Side-chain requirements of a minibinder designed against a cupin

The target is a cupin from Sphingomonadaceae, possibly a single domain of the protein: MQTYDAASLQGPVDWSGPTLPAIAGAAVKLRWINSPFRWHRNTGAEVFCVLDGEVDMHVRTGPSAKANVVRLGRGQLMLIEDGEEHVAYPLGEARILVIENEDSE

The starting design is an 84-residue minibinder: QDLDNPDELLNAFKRLMRYVMRESRKNSSGKMKEAKELLYEANDVYSELMEAAEKAGSDSPWEVNPEAFEEFKSLIKKAMAALQ

All structures and binding outcomes described here are computed predictions, not experimental observations.

The first trial makes D44W + Y46Q in the binder's second helix, where D44 hydrogen-bonds to target W39 and Y46 rests against target R38. Predicted binding is weaker than for the starting design. W44 lies against target W39, R60 and P63 without the hydrogen bond, and Q46 hardly reaches target R38. Either loss could be responsible.

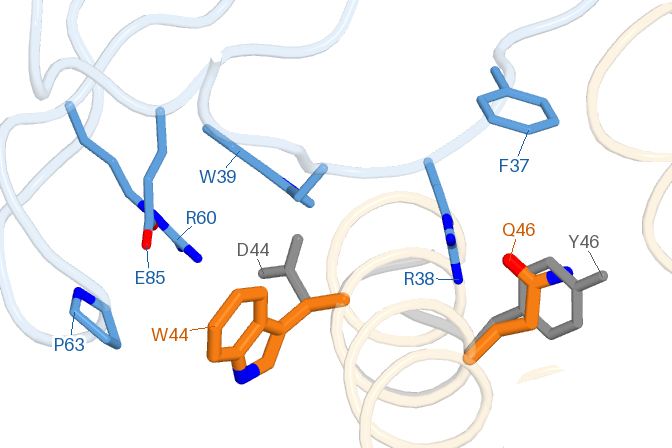
D44W + Y46Q near target R38, W39, R60 and P63, with old side chains gray, new ones orange and target residues blue. These views use one predicted model apiece and draw its polar contacts as dashes; the text counts only contacts that most of the models share.

In R18Q + M50K + E54D, the original R18 touches target N34 and forms a salt bridge with target D14, while binder M50 and E54 meet target R38 through packing and a salt bridge respectively. The design ranks about the same and is not kept. Q18 only grazes target N34 and S35, and binder Y46 leaves target R38. K50 and D54 preserve their predecessors' contacts, which may explain the tolerance.

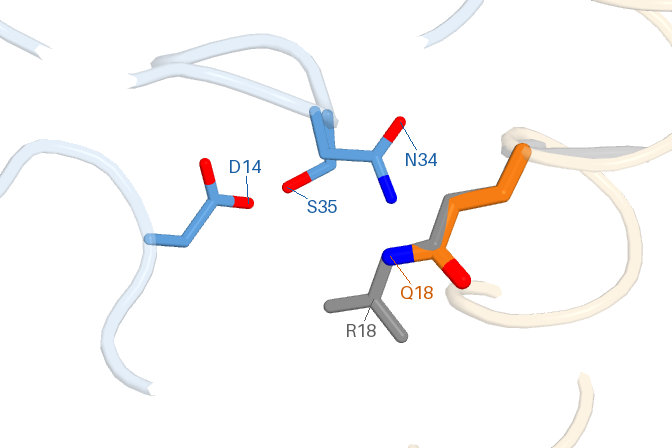
R18Q beside target D14, N34 and S35.

D44F alone replaces the aspartate that hydrogen-bonds to target W39. Predicted affinity is lower. F44 touches that tryptophan without bonding to it, and binder R18 and R25 lose polar links to target D14 and L91 respectively. Aromatic packing appears a poor exchange for the hydrogen bond.

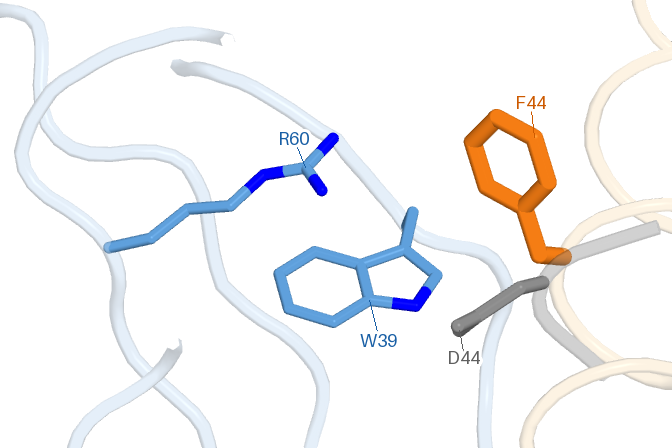
D44F with target W39 and R60.

The next trial combines R22M + Y40F + N43S. Binder R22 contacts target G92, Y40 lies against target H58 and Y89, and N43 touches and hydrogen-bonds to the same tyrosine. The variant ranks worse. The new residues keep these contacts, with M22 adding target L91, but binder R18 loses its salt bridge and Y46 its packing. The cost may be indirect and cannot be assigned to one substitution.

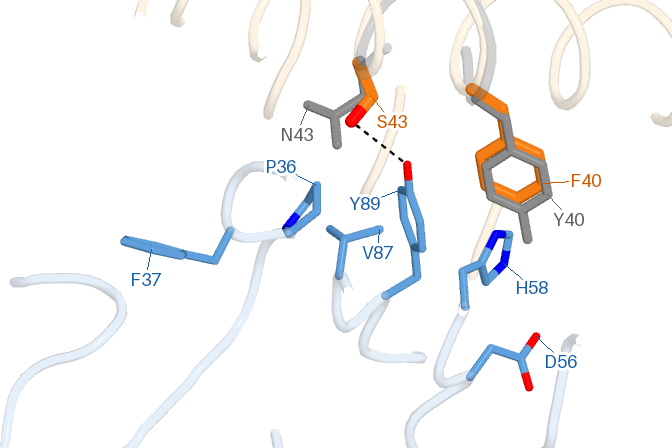
N43S + Y40F near target P36, F37, H58 and Y89.

M21Y + Y40F alters two binder residues that share target Y89, with M21 also touching target L91 and Y40 target H58. The result is weaker predicted binding. Y21 hydrogen-bonds to target D56 and H58, but F40 loses that histidine, and the polar contacts of the first helix rearrange. The larger residue may unsettle its neighbours, offsetting its new bonds.

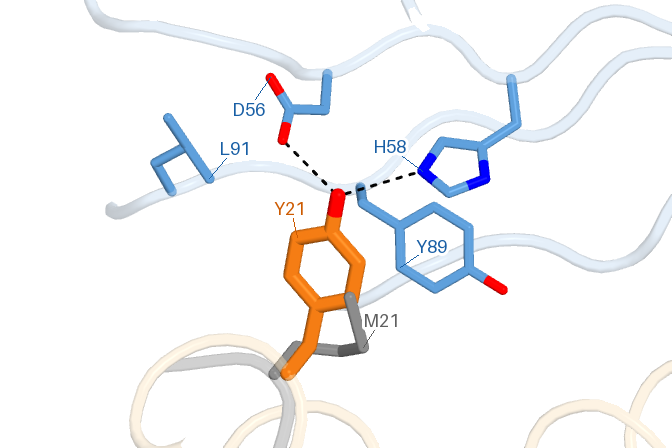
M21Y among target D56, H58, Y89 and L91, with the old binder overlaid on the new pose.

D44Y puts tyrosine in place of the hydrogen-bonding partner of target W39. This design ranks worse than the start. Y44 rests on target R60 instead of W39, suggesting, as with the other aromatics, that a ring cannot make up for the lost bond.

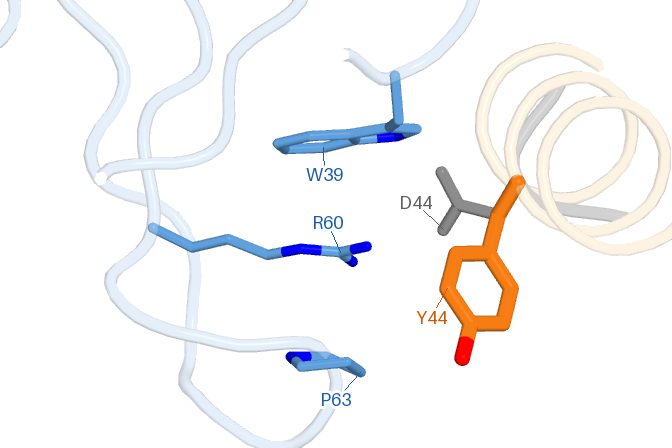
D44Y beside target W39, R60 and P63.

D44S + S47P + E54K changes binder D44 and S47, which both hydrogen-bond to target W39, the serine through its backbone, and binder E54, which pairs with target R38. Modelled affinity is lower. S44 keeps its bond, but P47 only touches target R38, K54 has no stable partner, and binder Y46 and M50 lose their packing. Proline lacks the hydroxyl and may distort the helix, though the charge reversal could also contribute.

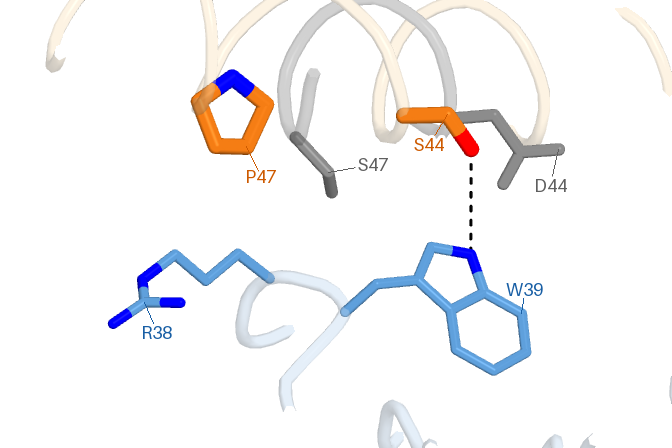
S47P + D44S with target R38 and W39.

R25V + S47A removes that same serine and binder R25, which forms a salt bridge with target E54, touches target L91 and bonds to its backbone. Predicted binding weakens. V25 retains only the leucine packing, and A47 scarcely meets target W39. Lost polar contacts at either site are a plausible cause.

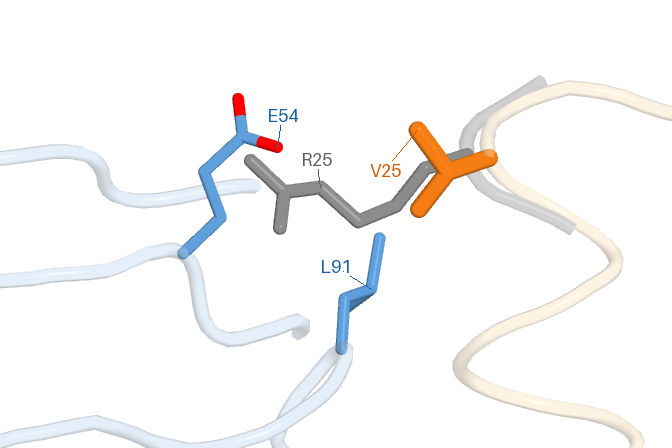
R25V near target E54 and L91.

R22W + M50H replaces the binder residues lying against target G92 and R38 respectively. The variant ranks better than the start and becomes the current lead. W22 covers target L91 and G92, H50 stays against target R38, and binder N43 gains a hydrogen bond to the backbone of target F37. These gains seem to outweigh the loss of binder E54's salt bridge and binder R25's backbone bond, although neither substitution is tested alone.

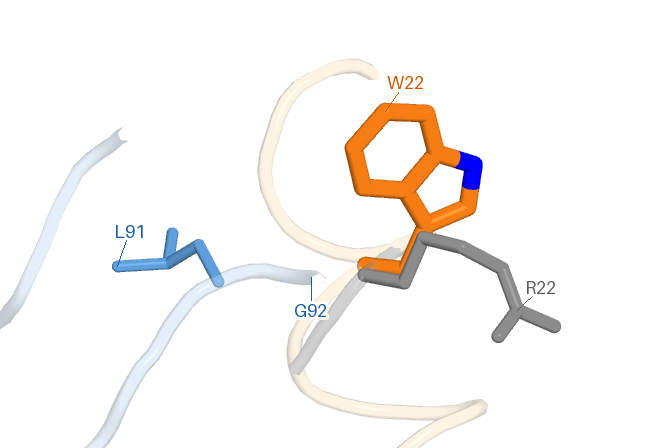
R22W with target L91 and G92.

On this lead, R25S + Y40F changes the arginine that meets target E54 and L91 and the tyrosine against target H58 and Y89. Predicted affinity is lower. F40 keeps its contacts, whereas S25 lacks the salt bridge and binder W22 slips off target G92. The missing charge pair is a likely cause, but Y40F may share the cost.

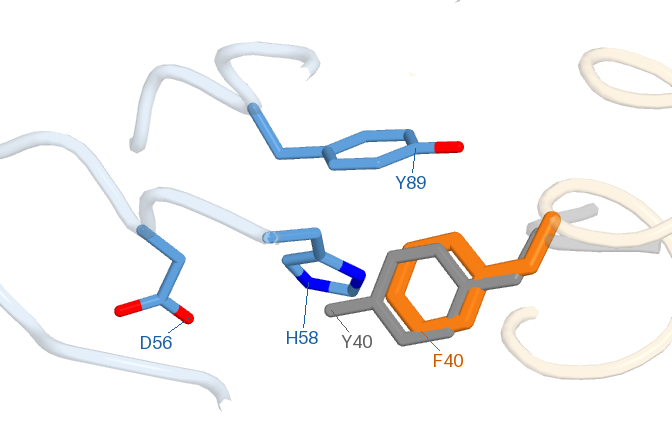
Y40F near target D56, H58 and Y89.

R18D + E54D follows. In the current lead, binder R18 pairs with target D14 and hydrogen-bonds to the backbone of target N34, while binder E54 sits near the similarly charged target E105. The pair ranks worse. D18 only brushes target N34 and G92, and D54 makes no lasting contact. An acid at position 18 may be disfavored near target D14.

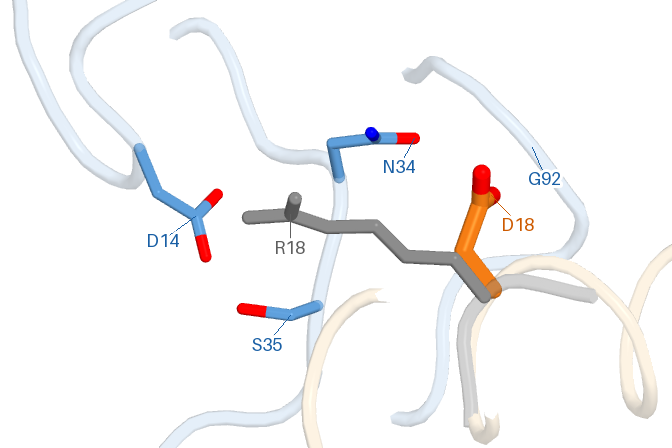
R18D among target D14, N34, S35 and G92.

Y40I exchanges the tyrosine against target H58 and Y89 for a branched aliphatic residue. Predicted binding is stronger, and the substitution is carried forward. I40 keeps both partners and binder N43 now reaches target P36, although binder K36 comes near the positive target R71. A compact hydrophobic side chain probably fits this strand surface better than the tyrosine.

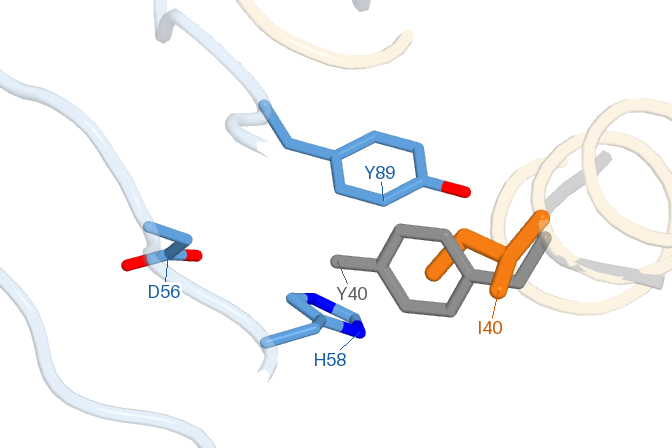
Y40I beside target D56, H58 and Y89.

I40M then places an unbranched chain at this contact with target H58 and Y89. It ranks worse than the current lead. M40 touches the tyrosine but loses the histidine, suggesting that shape matters as well as hydrophobicity.

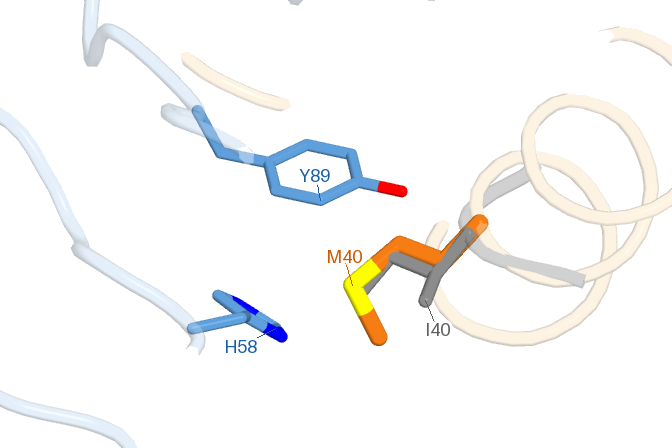
I40M with target H58 and Y89.

R18N shortens the binder residue that engages target D14 and N34. Predicted affinity is essentially unchanged, and the lead keeps its arginine. N18 hydrogen-bonds to the backbones of target N34 and G92, and binder K14 gains contact with target S35, which may compensate for the salt bridge.

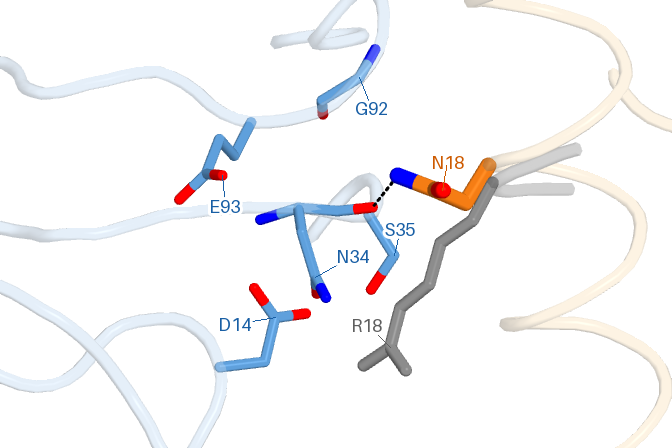
R18N near target D14, N34, S35 and G92.

R18W + S24H + I40V alters the same arginine, a serine that just reaches target L91, and the isoleucine on target H58 and Y89. Predicted binding is far weaker. W18 lies against target N34 and G92 without polar bonds, H24 finds no steady partner, and V40 keeps the isoleucine's contacts. Lost bonding at position 18 may contribute, but the three effects cannot be separated.

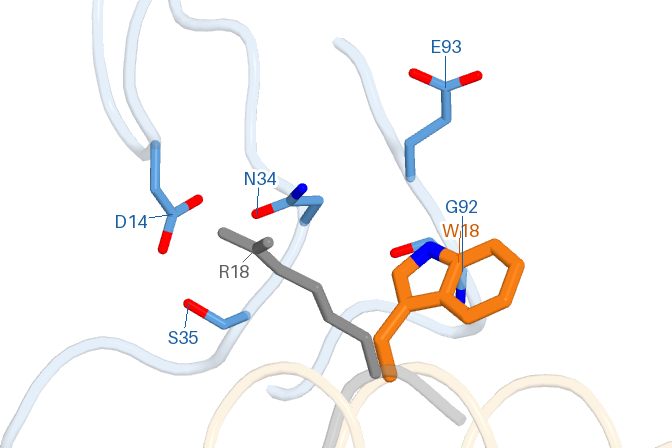
R18W among target D14, N34, S35 and G92.

W22R + H50K replaces the tryptophan on target G92 and the histidine that, in the current lead, touches and hydrogen-bonds to target R38. The design ranks worse. Both new residues keep the packing and binder E54 regains its salt bridge, but the hydrogen bond and binder Y46's contact disappear. Lysine may sit poorly beside the target arginine, or the tryptophan's broad surface may be missed.

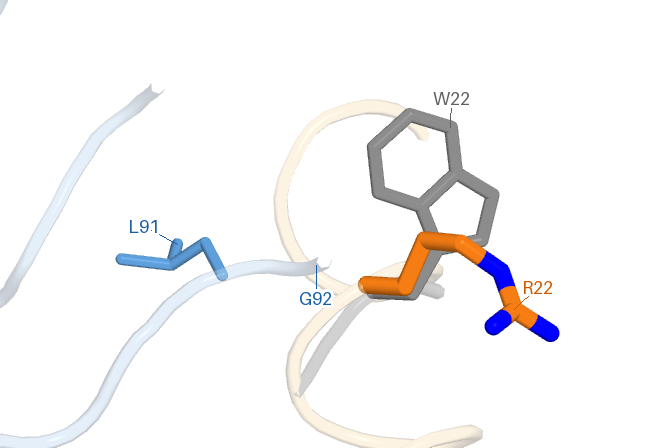
W22R beside target L91 and G92.

R25Y alone changes the arginine that pairs with target E54 and leans on target L91. Computed affinity is lower. Y25 hydrogen-bonds to that glutamate and touches target R71 and L91, so a neutral bond and added packing apparently cannot replace the charge pair.

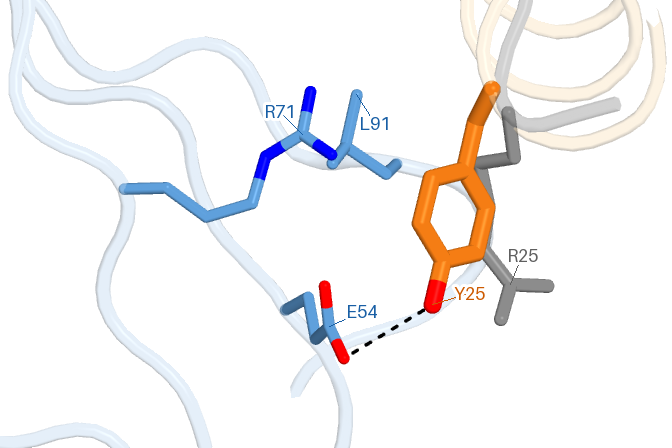
R25Y with target E54, R71 and L91.

F13H + K33Q + M80E changes one residue in each binder helix, none in steady contact with the target. The variant ranks better and becomes the current lead. The new residues also lack stable target contacts, while binder M21 gains target P90 and binder N43 loses its packing against target P36 and Y89. The contacts do not explain the improvement.

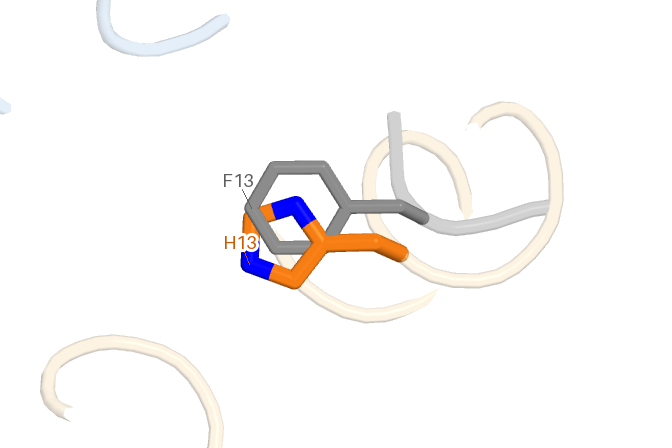
F13H, with no target residue close enough to be drawn.

This design, carrying F13H + R22W + K33Q + Y40I + M50H + M80E, is the best overall and ranks far better than the start: QDLDNPDELLNAHKRLMRYVMWESRKNSSGKMQEAKELLIEANDVYSELHEAAEKAGSDSPWEVNPEAFEEFKSLIKKAEAALQ

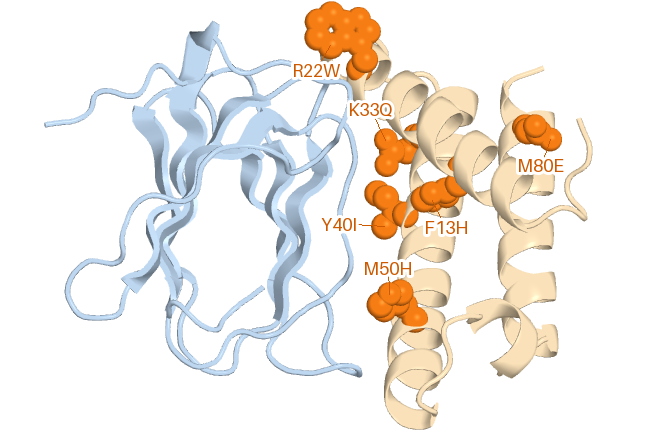
The final complex, with the target pale blue, the binder pale orange and side chains that differ from the start as orange spheres.

Against this target, the predictions favor a hydrophobic centre bordered by specific polar contacts. Binder M17, M21 and I40 gather around target Y89, with isoleucine preferred to tyrosine or methionine at position 40. Binder R25 supplies a positive charge for target E54, and small polar residues at 43, 44 and 47 hydrogen-bond to target F37, Y89 and W39. Binder W22 and H50, against target G92 and R38, are favored as a pair, and H13, Q33 and E80 are supported only as a group. Binder position 18 accepts arginine or a neutral amide.

The predictions disfavor aromatics at binder position 44 and neutral residues at 25, even when these touch more of the target. Less certainly, because the evidence comes from combined substitutions, they argue against aspartate or tryptophan at 18, phenylalanine at 40 and removal of the serine hydroxyl at 47.